How does a binder grip a greasy patch that is bordered by charges? The target is a Frankia response regulator with a CheY-like receiver domain and a winged-helix DNA-binding domain, and the sequence shown may cover just one domain. The site combines nonpolar helical side chains, a neighboring loop and polar groups that need either water or a partner.

Target: MLVVDDNEMLRALLGRILCAEGFRVSVAGSVEEALRLDAAAHDVLLIDLRLGGRSGADLIDELRRIDPAVTARCLVLTGAPGLDPVPAGLPVVTKPFTADELVAAVRGVLPADRGHGADRG

Starting nanobody: AVQLQASGGGFVQPGGSLRLSCAASGFTFSTYNMGWFRQAPGKEREFVSAIFSRMDFIYYADSVKGRFTISRDNSKNTVYLQMNSLRAEDTATYYCAAAAQLGGNGPEYYLYWGQGTQVTVSS

The two are predicted to dock like this:
């Protein structure tokens, strides 16, 4: 899976939490880095809406052009859910959140036929 | 009422050491993430370090990595900041803060704040 967040501490923390839950986690600090990491090829995308000078919504729009099905694999992080433009129909985790809320939200995005078999629970 | 009482600041020569303490009351300390911030006159409050309540996660700002060590003692409801190899640019008021949830290292993610303790590194 890919985590896209410009906050270095939060990127490191999210990587730790999700690795402990059995995910192979790649991290990116920007839209550009996410695209260099082939973001559309990941099975789950956790995307912060605020990415320095760009929006995570811009990244999602670019990924839709690469693979229109990518939105089924996206989970959005936001600190201001009523103010930031959230792409329609995507699941959202608001900041602040708990580790358990984050893990549950990520698992909720996984395809049912994949089941993420390494972790079972 | 929630209180965070920071202490241990003072004057120190460059290269010296100080140990800050922050005693907490009014919440379940062991379940909170604790952080240290600092603010020099005329500057914005900046993140220094955080210690997470689970996963043994500790994070340092690049400017203090290898010089500062954060720790906590849940039996004393206290977080510490050991500051070694102090420099003139470390001169600031140091604040401890507490957060129950995750969000980032900005001050907006911390719910409770201490009054601060002054650290002055004289060159």
């Amino acid at each position: 899976m890919l985590v896209v967040d410009d906050n270095e501490m939060l990127r490191a923390l999210l990587g730790r939490i999700l690795c402990a839950e059995g995910f192979r986690v790649s991290v990116a600090g920007s839209v550009e880095e996410a695209l260099r990491l082939d973001a559309a090829a990941h099975d789950v995308l956790l995307i912060d809406l605020r990415l320095g000078g760009r929006s995570g919504a811009d990244l999602i729009d670019e990924l839709r052009r690469i693979d229109p099905a990518v939105t089924a694999r996206c989970l959005v992080l936001t600190g201001a859910p009523g103010l930031d433009p959230v792409p329609a129909g995507l699941p959202v985790v608001t900041k602040p959140f708990t580790a358990d809320e984050l893990v549950a939200a990520v698992r909720g995005v996984l395809p049912a036929d994949r089941g993420h078999g390494a972790d079972r629970g | 009422a929630v209180q965070l009482q920071a202490s241990g600041g003072g004057f120190v020569q460059p290269g010296g050491s100080l140990r800050l303490s922050c005693a907490a009351s009014g919440f379940t300390f062991s379940t909170y993430n604790m952080g240290w911030f600092r603010q020099a006159p005329g500057k914005e409050r900046e993140f220094v370090s955080a210690i997470f309540s689970r996963m043994d996660f500790i994070y340092y700002a690049d400017s203090v990595k290898g010089r500062f060590t954060i720790s906590r003692d849940n039996s004393k409801n206290t977080v510490y900041l050991q500051m070694n190899s102090l420099r003139a640019e470390d001169t600031a008021t140091y604040y401890c803060a507490a957060a129950a949830q995750l969000g980032g290292n900005g001050p907006e993610y911390y719910l409770y704040w201490g009054q601060g303790t002054q650290v002055t590194v004289s060159s």

All structures and effects on binding described here are computed, not measured. Numbering runs sequentially along each chain and follows no antibody scheme.

In the starting model, the binder's CDR2 lies against the helix bearing target M9, L13 and I17, while CDR3 reaches the target loop at K95 to F97. Each round makes one edit to the parent, the best binder so far, and is judged against it.

Q: Round 1 tries N105L in CDR3. How does it fare?

A: The calculation strongly disfavors it. Binder N105 hydrogen-bonds to target N7 and rests against M9. Leucine's side chain cannot make that bond, a plausible cause, though the variant cannot be placed reliably on the target.

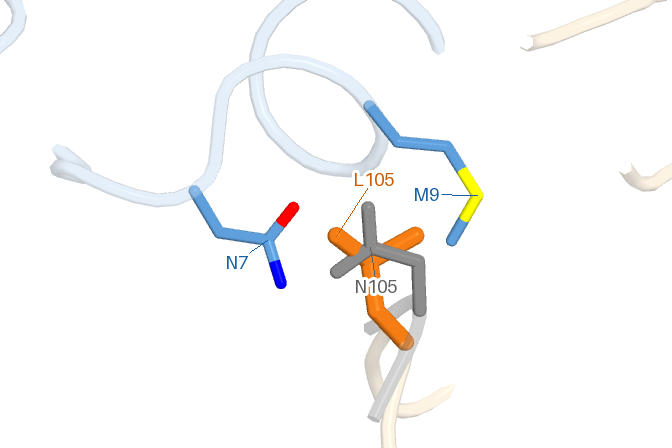
N105L is shown with the old side chain gray, the new one orange, and target N7 and M9 blue. Here and below, any dashes link polar atoms that lie close in one sampled model; the text counts only contacts that most of the models share.

Q: What comes of Y109Q, also in CDR3?

A: It is disfavored, and the parent stays. The tyrosine lies against target K95, and its ring may cover the lysine's hydrocarbon stem better than an amide can. The glutamine variant's pose is too uncertain to check this.

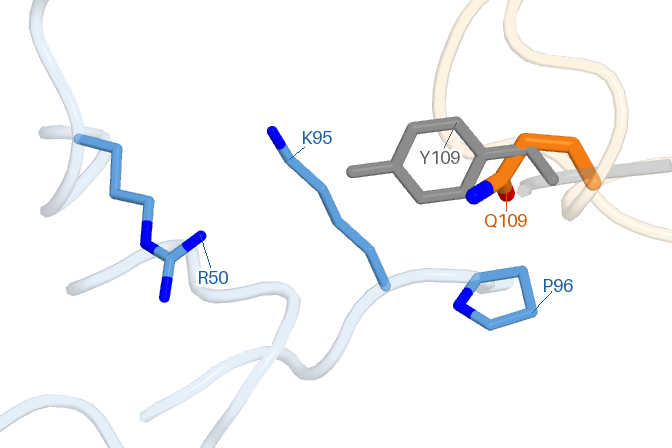
Y109Q is shown with target R50, K95 and P96.

Q: How does Q101K in CDR3 compare?

A: It is strongly favored by the calculation and becomes the parent. Lysine keeps glutamine's contacts with target P96 and F97 and adds T98. Its longer reach may help, as may a positive charge near the target's E101.

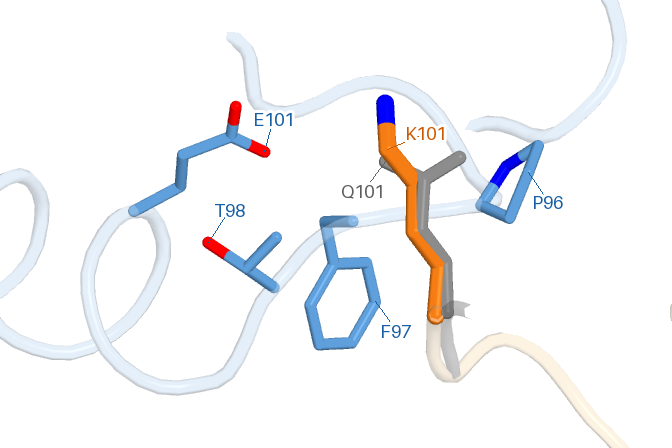
Q101K appears beside target P96, F97, T98 and E101.

Q: What if that lysine becomes isoleucine, K101I?

A: This is heavily disfavored. Lysine runs along target P96, F97 and T98, whereas isoleucine yields no dependable pose. A short, branched, uncharged side chain may be a poor match for this loop.

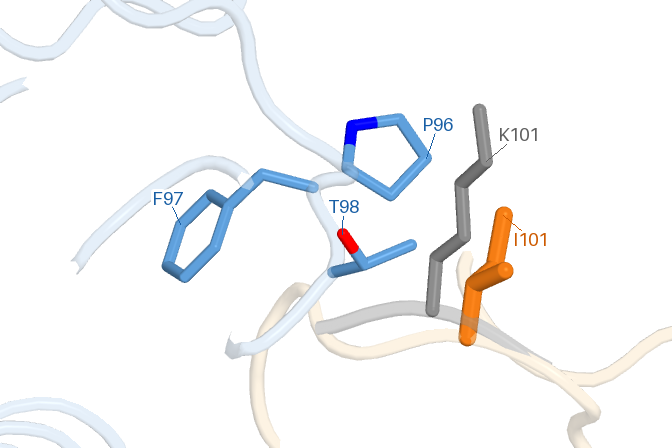
K101I is drawn with target P96, F97 and T98.

Q: Round 5 gives CDR3 a new side chain with G103H. What follows?

A: The edit is disfavored by a wide margin. Glycine only grazes target L10, K95 and F97, and histidine merely brushes M9, L10, L13 and P96. Although binder F57 gains contact with target M9, the new ring seems to add bulk without finding a seat.

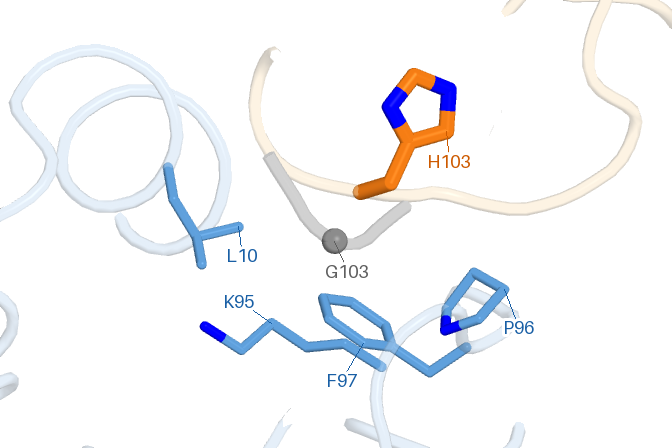
G103H is shown among target L10, K95, P96 and F97.

Q: What does M55L do in CDR2?

A: The calculation favors it, and it is carried forward. In the parent, methionine contacts target R16 and shares a backbone hydrogen bond with it. Leucine loses that bond but touches R16, I17 and A20, so broader nonpolar coverage of the helix probably accounts for the gain.

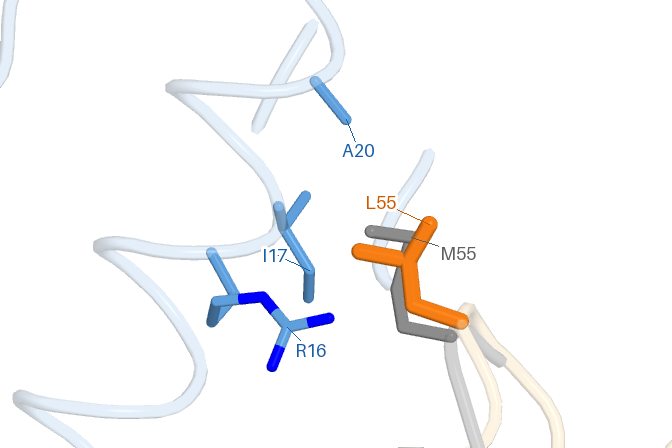
M55L appears with target R16, I17 and A20.

Q: How does an acid fare in CDR3, with G103E?

A: It is strongly disfavored. Glutamate sits against target P96 in place of glycine's light touches on L10, K95 and F97. Crowding, or lost backbone freedom, could explain both this result and histidine's.

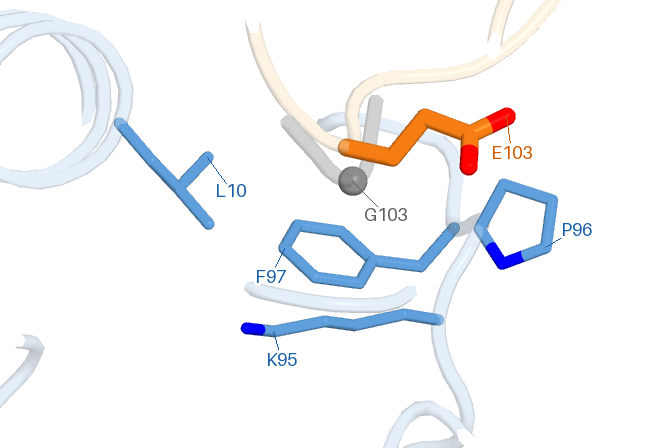
G103E is drawn with target L10, K95, P96 and F97.

Q: And an aromatic ring, with K101Y?

A: The calculation disfavors it, so lysine remains. Both side chains meet target P96, F97 and T98, and the contacts therefore do not explain the difference. The missing positive charge is one possibility.

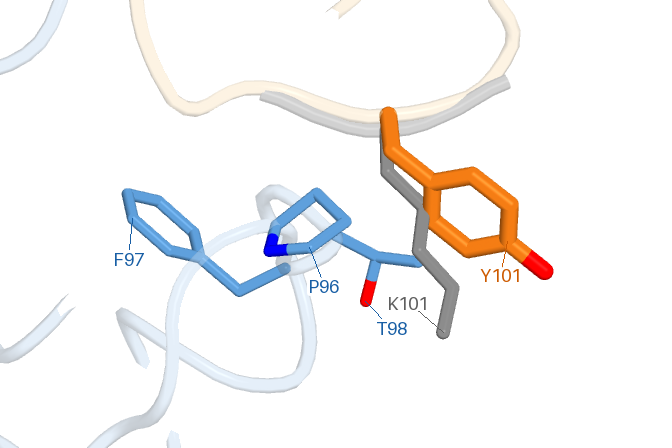
K101Y is shown beside target P96, F97 and T98.

Q: Round 9 makes L102F in CDR3. What is the result?

A: Phenylalanine is heavily disfavored. It retains leucine's contacts with target L13, F97 and A99 and the backbone-to-backbone hydrogen bond with F97, and adds I17 and T98. Other contacts form too, but binder R54 loses its salt bridge to target D100, and binder F57 leaves target R16. The larger ring may shift the whole fit, so more contact need not mean a better design.

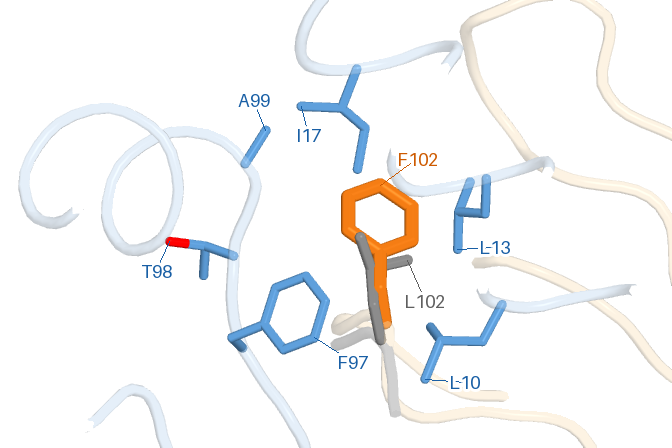
L102F appears among target L10, L13, I17, F97, T98 and A99.

Q: What happens with G103W?

A: The calculation strongly disfavors it. Tryptophan trades glycine's glancing contacts for packing against target P96. Binder K101 gains a salt bridge to target E101, and binder L102 reaches target I17 and T98, without rescuing the design. Three chemically different replacements all fall short, which suggests that glycine's smallness or flexibility matters.

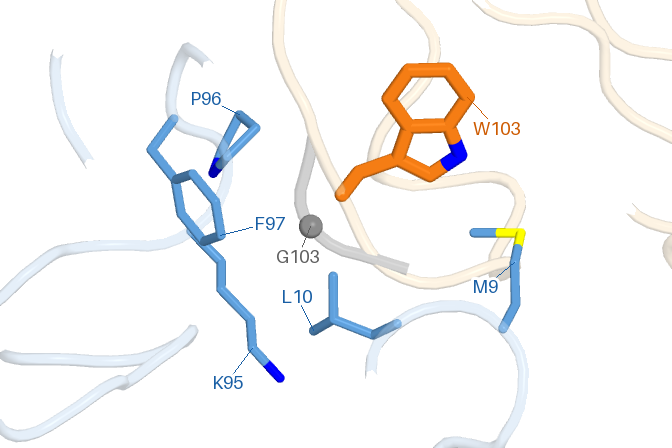
G103W is drawn with target M9, L10, K95, P96 and F97.

Q: How does R54I in CDR2 turn out?

A: It is favored and joins the parent. Arginine forms salt bridges with target E21 and D100 and touches A99. Isoleucine instead settles against target I17, while binder L55 gains a backbone hydrogen bond to target R16. Exposed salt bridges compete with water, so nonpolar packing may be worth more here.

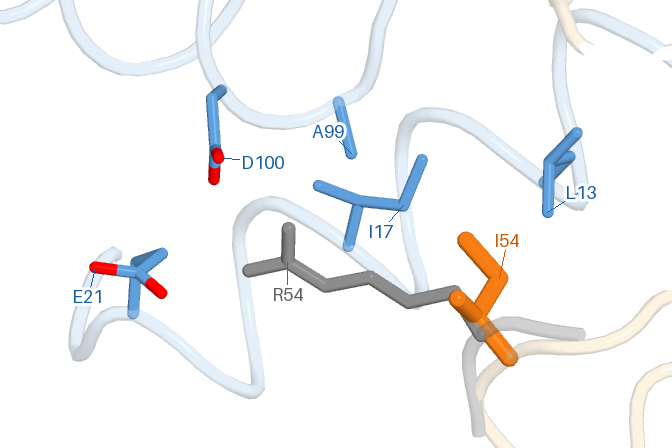
R54I is shown with target L13, I17, E21, A99 and D100.

Q: Where does K101G stand against this parent?

A: It is disfavored by the calculation. Lysine's packing along target P96, F97 and T98 dwindles to faint contact with the first two, and binder L102 loses target A99. The lysine may thus also help position its neighbor.

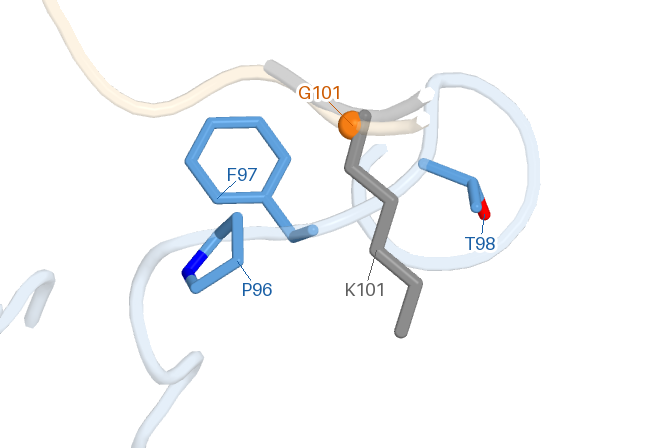
K101G appears beside target P96, F97 and T98.

Q: Round 13 tries N105M. How does methionine do?

A: It is disfavored by a large margin. Contact with target M9 survives, but asparagine's hydrogen bond to target N7 does not, pointing to that bond as the likely loss.

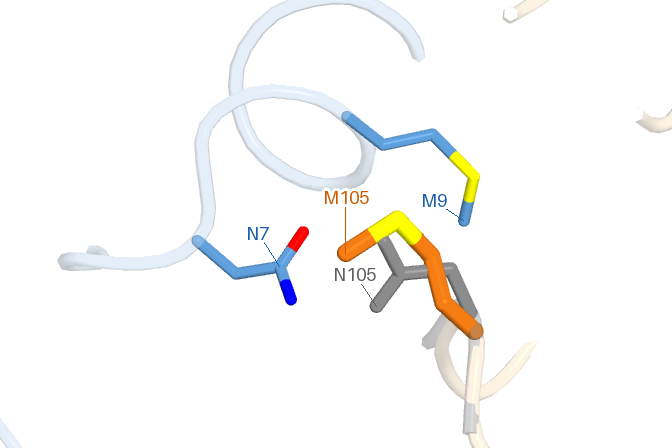
N105M is drawn with target N7 and M9.

Q: What does N105L give on the current parent?

A: The calculation strongly disfavors it, as in round 1. This time leucine is seen against target M9, with no bond to N7. Binder F57 picks up target M9, while binder Y59 loses its packing against target E8.

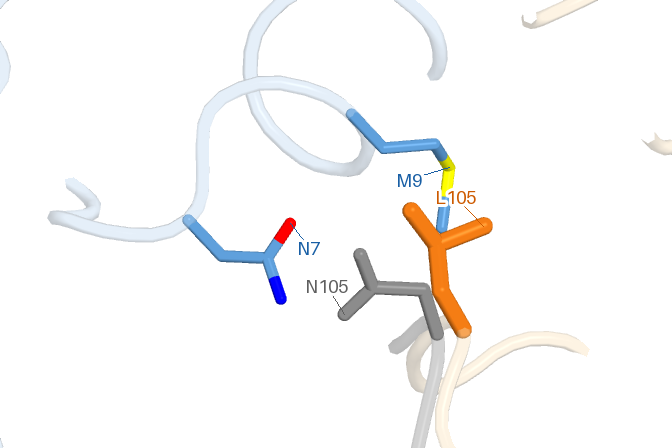
N105L appears next to target N7 and M9.

Q: What is the effect of L55Q in CDR2?

A: Glutamine is disfavored. Leucine covers target R16 and I17 and has the backbone hydrogen bond to R16, whereas glutamine only skims R16 and A20. A polar amide probably gains less from lying on this part of the helix.

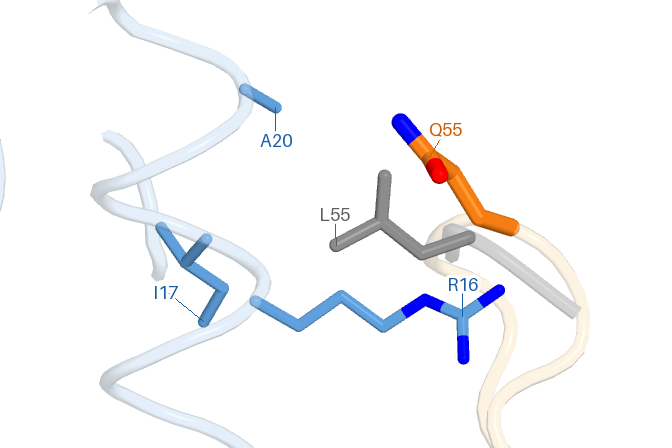
L55Q is shown with target R16, I17 and A20.

Q: And Y59L, further along CDR2?

A: This edit is heavily disfavored. Tyrosine hydrogen-bonds to target E8 and lies against E8 and M9. Leucine lacks both hydroxyl and ring, and without a trustworthy pose it is unclear which loss matters more.

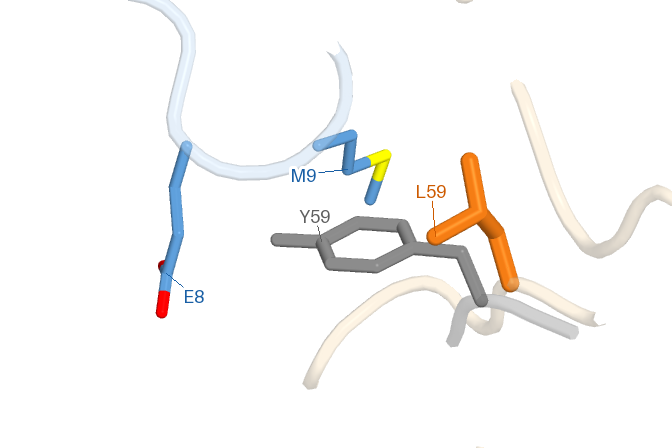
Y59L is drawn beside target E8 and M9.

Q: How does N105I compare with the parent?

A: It is strongly disfavored by the calculation. Like methionine and leucine, isoleucine keeps contact with target M9 but gives up the hydrogen bond to N7. Nonpolar contact apparently cannot stand in for that polar pairing.

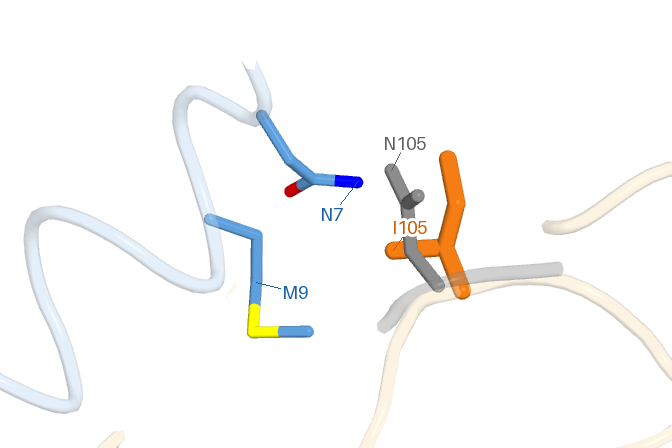
N105I is shown with target N7 and M9.

Q: What does L102N bring in round 18?

A: The calculation disfavors it. Asparagine keeps leucine's contacts with target L13 and F97 and the backbone pairing, and adds a hydrogen bond to the F97 backbone, but loses A99. Binder K101 gains a salt bridge to target E101, and binder Y109 meets target P96. These gains may not repay the cost of burying an amide among nonpolar groups.

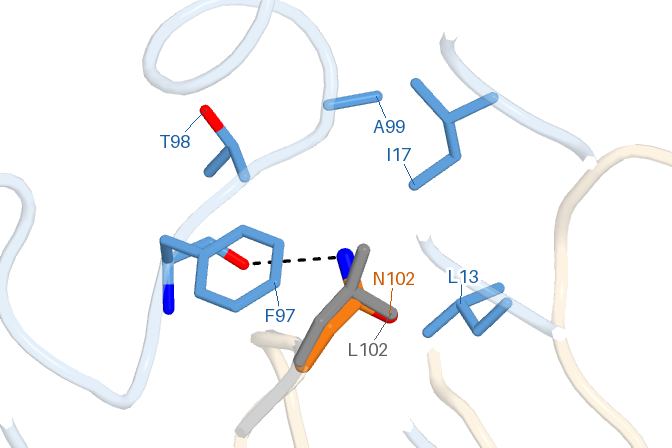
L102N appears among target L13, I17, F97, T98 and A99.

Q: Which design ranks highest overall?

A: The one carrying R54I, M55L and Q101K. It is strongly favored over the start, and its interface is predicted with confidence.

Its sequence: AVQLQASGGGFVQPGGSLRLSCAASGFTFSTYNMGWFRQAPGKEREFVSAIFSILDFIYYADSVKGRFTISRDNSKNTVYLQMNSLRAEDTATYYCAAAAKLGGNGPEYYLYWGQGTQVTVSS

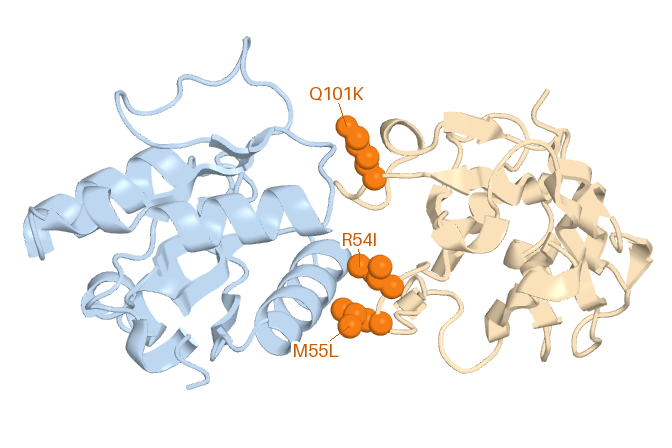
The whole complex shows the target in pale blue and the binder in pale orange, with the side chains changed by R54I, M55L and Q101K as orange spheres.

Q: What does this target want from a binder?

A: Along the target helix, the predictions favor nonpolar cover. Binder I54 and L55 meet target I17, and both outrank the charged or polar alternative at their positions. The aromatic binder residues F47, F52 and F57 together cover target M9, A12, L13 and R16, though no edit tests them. At the polar edge, the predictions favor side chains that both pack and hydrogen-bond: binder Y59 with target E8, and binder N105 with target N7.

Against the target loop around F97, they favor a long, positive lysine at binder position 101, a medium-sized nonpolar leucine at 102 with its backbone paired to the target's, and glycine at 103. Tyrosine is also preferred to glutamine at 109. The edits they argue against are those that add bulk at binder positions 102 or 103, put an amide at 55 or 102, or exchange the hydrogen-bonding side chains at 59 and 105 for purely nonpolar ones.